# Fitting a minibinder to a DcrB-related protein

This site on a DcrB-related protein from a Thermoleophilia bacterium posed a mixed chemical problem. Acidic, polar and hydrophobic side chains lay close together across a helix, a sheet and several loops. An 82-residue minibinder had to cover the greasy parts while still satisfying the polar groups it buried.

Target: MQKLRANDYEVNFLEGWRDASQVVLIGPERPVFTPNVQIHREPLPELELDAFFREQRSELAGLDGFRLLEHGDKLLGGQKALYHAYSWELPNQPGIRLRQLQYATSHAGTLFTITCSALEQDWEQVEAGFEMTLAGFAWV

Starting binder: GVYKIRVESDRATVHAVLVARRIRDPRGRRVYRFLIFIYSTPNDSSSGSIRIVRMEYERFATPDEGIAFAEREAREILAAAR

Modelled complex:
């Protein structure tokens, strides 16, 4: 028997079942696009994490107007995580560019991906909120 | 590969952008991992909001299954938005 814990509930689930939960944190509302942070969990891929994340960047490069802004590694909850930041243009929405910052790490046999999203034009204004959210991240 | 999906109603349009690649799962089987970015735009431009409804990481045996999944999700989003 395995247990999933949230802030205000917990539930047991059977062996062989997977926790496919995700977290979406929605920032202060904005007229065009509201910034958000999404935490996703999935099974580990066969590739080493570095190679896996590099291949993901290669596939992302197919997005309209894609620009890689930076990539590297940082600590997330005291553990090494890979990250990349990029921007791209939403289809059929001329001049609307989305900027995303993704972190990826493996923890306890699970691949975790954290994605911060906002309009590119809003990034400077919302960046501190993303930084605070990531700085407060902790493994339990 | 990158795929684009557009599903319309009289009130709104749901868009999905899919970034897909082939990987091996933990058992060594070849699967297609999709990063699926779904957002909606209202047909009435006065509201102006684009929202991320969902960003998904899903795995499928074929690319067609991933595309079909995203189309179903887009239709469900339109139906719920009534």

All structures and effects here were computed, and none was measured by experiment. Each variant was built on and compared with the reference, meaning the best design up to that point. Changed residues always belong to the binder, and the partners they touch belong to the target.

## The sheet and the edges of the site

M55→S shortened a residue in the binder's fourth strand that lay against Q38 and T115 and made a backbone hydrogen bond to Q38. Predicted binding was preserved. Serine kept that bond and added a side-chain bond to Q38, which perhaps offset the lost packing.

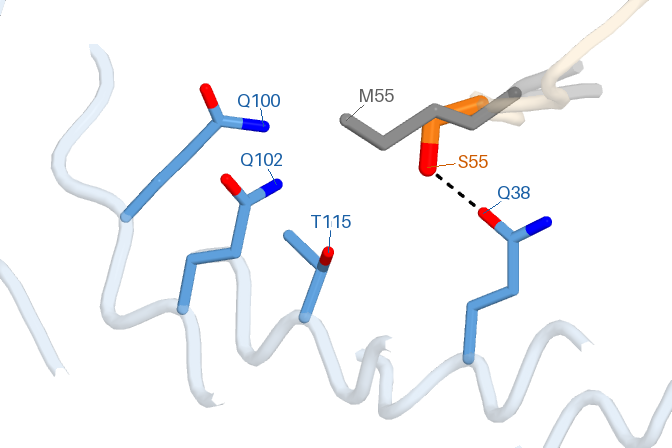
M55→S near target Q38, Q100, Q102 and T115, with the old side chain gray, the new one orange and target residues blue. Only one of the repeated predictions is pictured each time, with dashes for its possible hydrogen bonds; only those that persist from model to model count as bonds in the text.

V17→W and D25→H came together in the second strand, where the valine rested against W88 and P91 and the aspartate only grazed E46. The pair hurt binding in the model, and no reliable complex emerged. Tryptophan may have been too bulky, but the histidine could also have contributed.

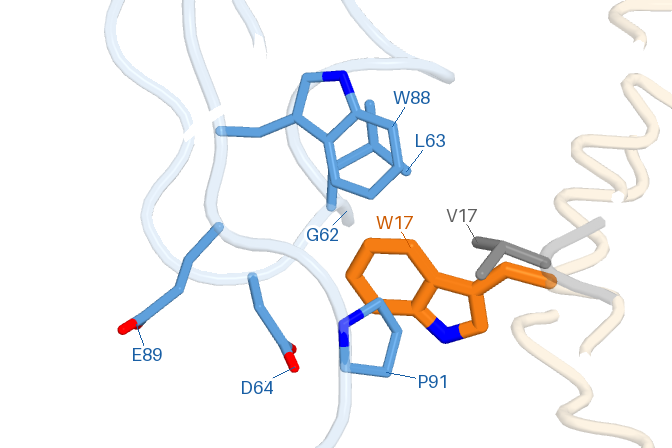
V17→W beside target L63, W88 and P91.

G1→L was paired with R59→E. The glycine's backbone hydrogen-bonded to target E59, while the arginine formed a salt bridge with E42 and both touched P43 and bonded to its backbone. The modelled variant seemed a far weaker binder and could not be placed with confidence. Putting a carboxylate next to E42 was a plausible cause, though neither change was tested alone.

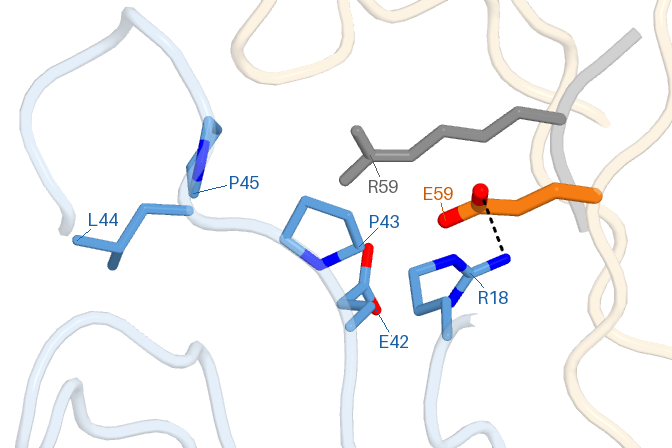
R59→E near target E42, P43 and P45.

V2→A and F37→L trimmed a valine touching G62 and a third-strand ring lying against W88, L90 and L98. From what the model said, this likely diminished binding. Alanine found no steady partner and leucine no longer reached L90, so the combined loss of nonpolar contact may have been responsible.

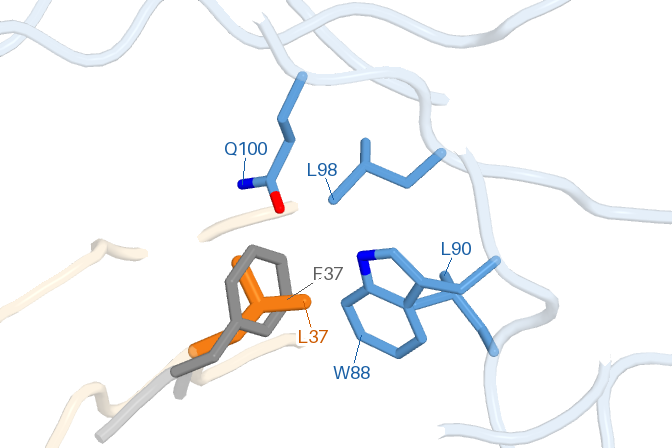
F37→L among target W88, L90 and L98.

## Between the helix and the P91 loop

L35→Q replaced a third-strand leucine that hardly reached L60. Predicted binding was enhanced, and this variant became the reference. Glutamine hydrogen-bonded to Q56 in the target's helix and Q102 in its sheet. An amide can both donate and accept hydrogen bonds, which probably suited these polar neighbours better than an underused leucine did.

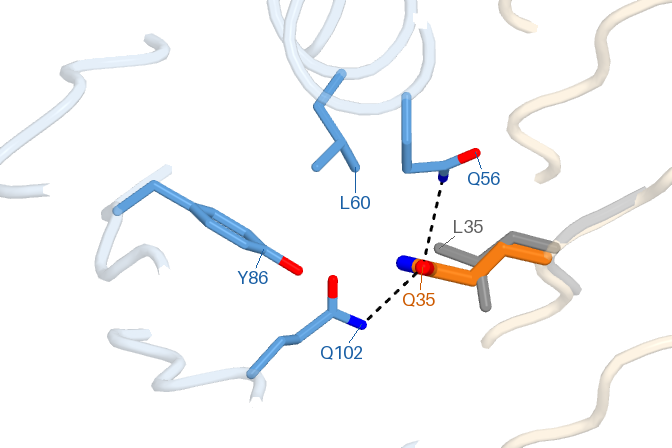
L35→Q with target Q56, L60, Y86 and Q102.

Y39→I removed a third-strand tyrosine that lay against L90 and P91 and bonded to the P91 backbone. It neither helped nor hurt computed binding. Isoleucine kept only the P91 contact while binder H15 also settled against that proline, suggesting that the tyrosine's bond was dispensable.

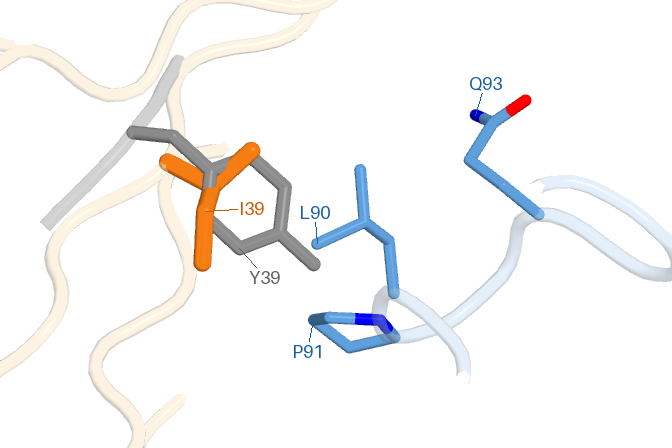
Y39→I beside target L90, P91 and Q93.

H15→D and R21→M both altered the second strand. The histidine skimmed P91, N92 and Q93, while the arginine stretched along F52, E55, Q56 and E59, forming a salt bridge with E55. The modelled variant seemed a stronger binder and became the reference, carrying Q35 with it. Aspartate hydrogen-bonded to N92, and methionine covered the same helix residues without the salt bridge. Either the new bond or an uncharged cover for F52 could have helped.

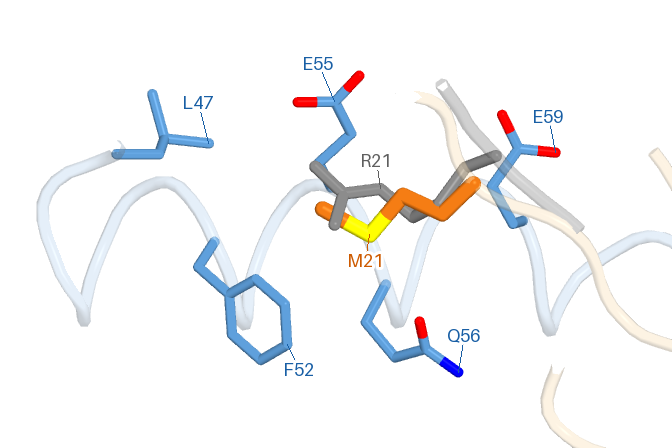
R21→M against target F52, E55, Q56 and E59.

R6→E and Y39→F changed a first-strand arginine that touched and bonded to N92, and the tyrosine that contacted L90 and the P91 backbone. According to the model, they likely had no net effect on binding. Glutamate only brushed N92, while phenylalanine nestled against W88, L90 and P91. Extra nonpolar contact may have balanced the missing hydrogen bonds.

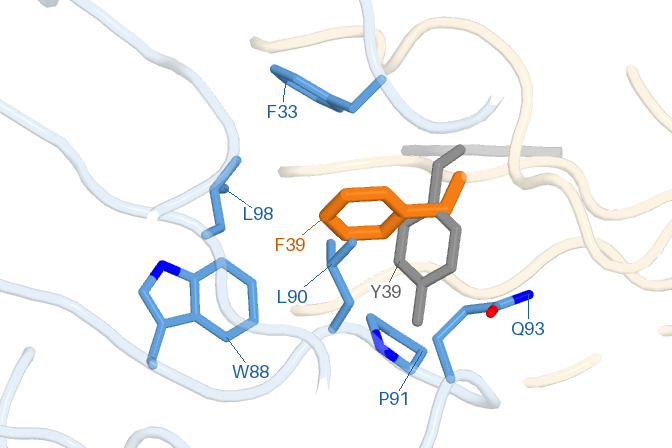
Y39→F near target W88, L90 and P91.

## The acidic patch and the helix face

R33→H shortened a third-strand arginine that formed a salt bridge with E42, leaned on F52 and bonded to Q56. Predicted binding was diminished. Histidine lost those partners and made only marginal contact with H40. Being shorter and mostly neutral, it probably could supply neither the reach nor the charge needed here.

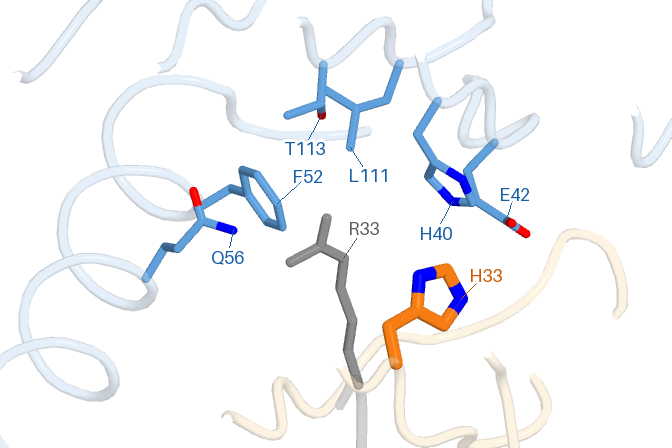
R33→H near target H40, E42, F52 and Q56.

M21→R and I23→L replaced the methionine lying along the helix and a second-strand isoleucine touching P45 and F52. Together they hurt computed binding. Arginine regained the E55 salt bridge and bonded to the F52 backbone but lost Q56, while leucine scarcely reached P45 or F52. The new polar contacts apparently did not make up for the looser fit.

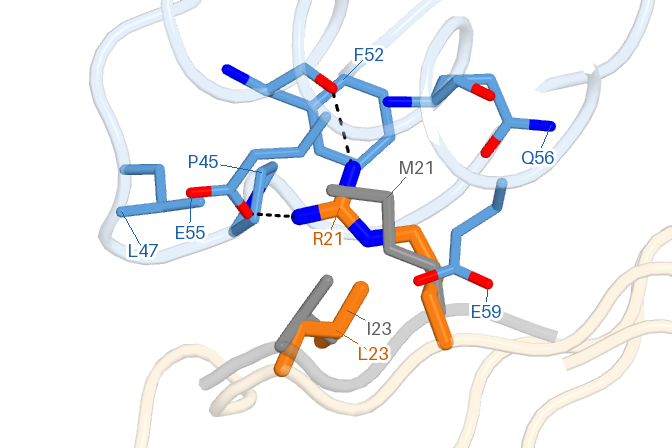
M21→R and I23→L near target P45, F52, E55 and Q56.

R24→Y came with M55→L. The arginine lay against E46 and shared a backbone hydrogen bond with it, while the methionine touched Q38 and T115. The modelled variant seemed no different as a binder. Leucine reproduced methionine's contacts, and tyrosine kept only the backbone bond to E46, an interaction that needs no particular side chain.

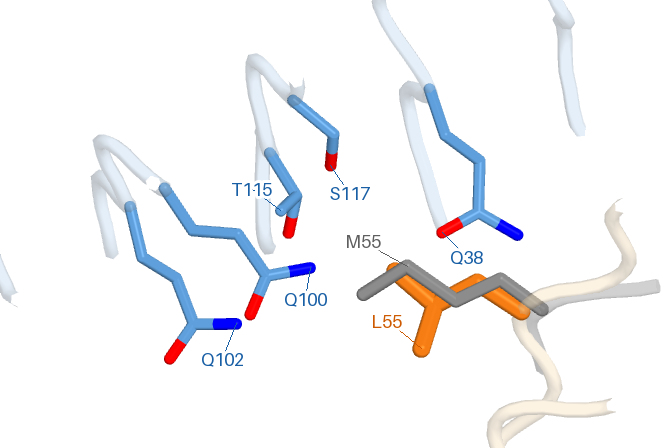
M55→L beside target Q38 and T115.

## The sheet around H40 and the neighbouring helix

F37→L was combined with Y57→R. In this reference the phenylalanine touched W88 and L98, and the fourth-strand tyrosine lay against H40 and T113 and bonded to Q102 and T115. The model suggested little or no effect on binding. Leucine kept only W88, while arginine kept H40 and formed a salt bridge with E42, possibly offsetting the losses.

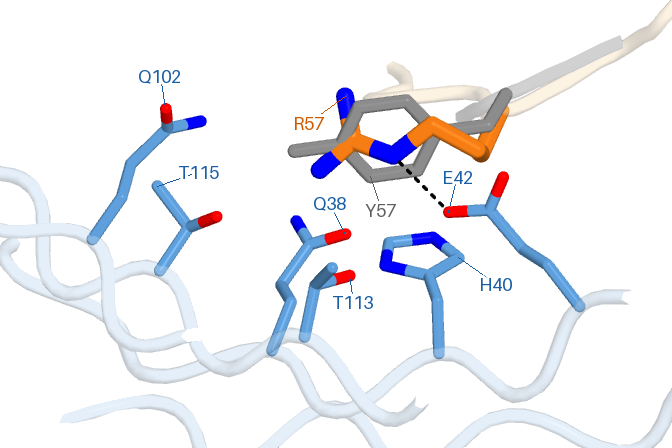
Y57→R near target H40, E42, Q102 and T113.

V17→D and Y57→K put charges in place of the valine beside W88 and P91 and that same tyrosine over H40 and T113. Predicted binding fell. Lysine bonded to H40 and T113 but made no bridge to E42, and aspartate sat against L63 and W88. Burying a carboxylate among nonpolar groups was probably costly, although the lysine's share remained unknown.

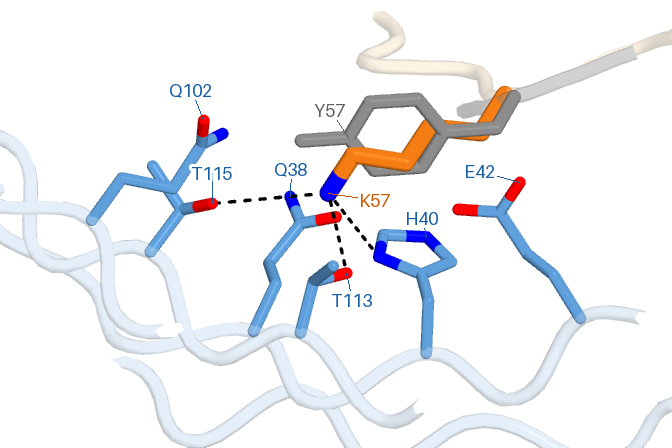
Y57→K near target H40, E42 and T113.

M21→R was next paired with E56→D, changing the methionine along the helix and a fourth-strand glutamate that just reached Q38. The combination hurt modelled binding. Aspartate bonded to Q22 and H40, while arginine again bridged to E55 and lost target Q56. The binder's Q35 also lost its bond to Q102. The recurring arginine was a suspect, but this pair could not establish that.

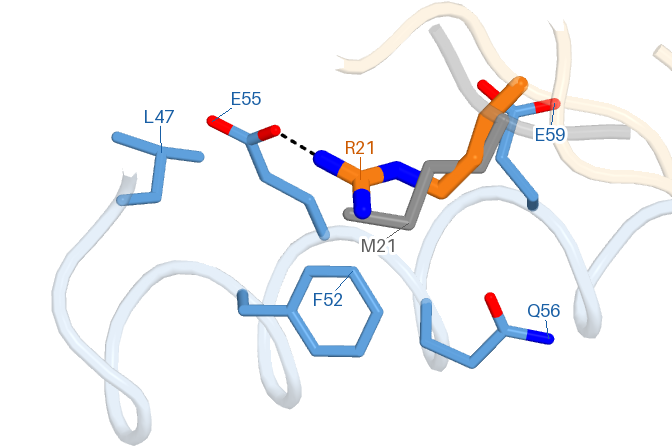
M21→R along target F52, E55, Q56 and E59.

M55→F and Y57→I moved the aromatic ring along the fourth strand. Methionine had touched Q38 and T115, and tyrosine had covered H40 and T113 while bonding to Q102 and T115. The modelled variant seemed a stronger binder and became the reference. Phenylalanine spread across Q38, H40 and T115, and isoleucine retained H40 and T113. The pair may have fitted the sheet well enough to outweigh the lost hydrogen bonds, though neither change could be credited alone.

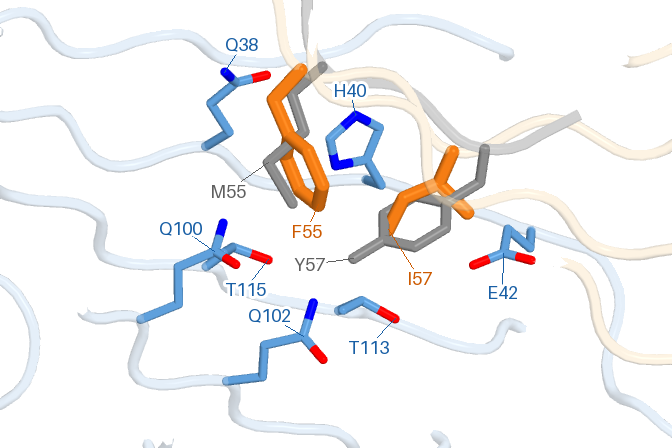
M55→F and Y57→I over target Q38, H40, T113 and T115.

M21→R by itself replaced the methionine touching F52, E55, Q56 and E59. From what the model said, it likely diminished binding. Arginine kept all those partners and added the E55 salt bridge and a bond to the F52 backbone, so the contacts alone did not explain the drop. The cost of stripping water from its charge might, and that would fit every comparison at this position.

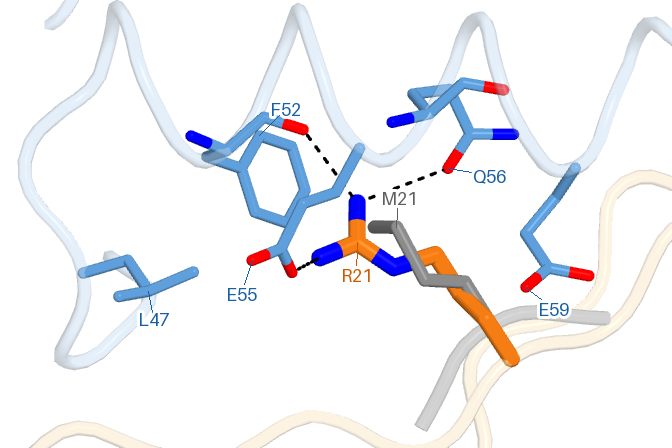
M21→R beside target L47, F52, E55 and E59.

## What this target wants

The best design carried H15→D, R21→M, L35→Q, M55→F and Y57→I. It had a confidently modelled interface and was predicted to bind far better than the starting design.

Final binder: GVYKIRVESDRATVDAVLVAMRIRDPRGRRVYRFQIFIYSTPNDSSSGSIRIVRFEIERFATPDEGIAFAEREAREILAAAR

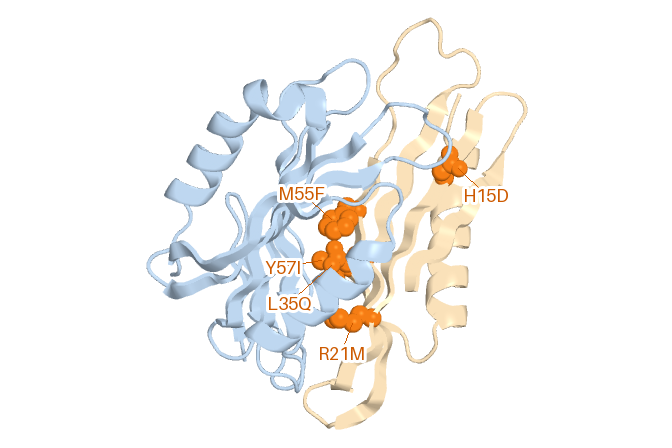
The final complex, with the target pale blue, the binder pale orange and side chains that differ from the start as orange spheres.

The predictions favored glutamine at binder position 35, linking target Q56 and Q102, and methionine over arginine at 21, against the helix. They also favored arginine over histidine at 33, facing E42. Each of these preferences was supported by a single change.

Paired changes gave less certain support to binder R59 near target E42, I23 against F52, D15 beside N92, and the nonpolar combination of F55 and I57 over the sheet. The binder's V17 and F37 covered the hydrophobic patch around target W88, although leucine at 37 was tolerated in one pairing. Position 39 accepted tyrosine, isoleucine or phenylalanine, and the bond from position 24 to E46 needed only the backbone.

The predictions argued against shortening R33 or restoring arginine at 21 and, more tentatively, against an acid at 59 or a bulky or charged residue at 17. An added salt bridge did not by itself mean better predicted binding on this surface.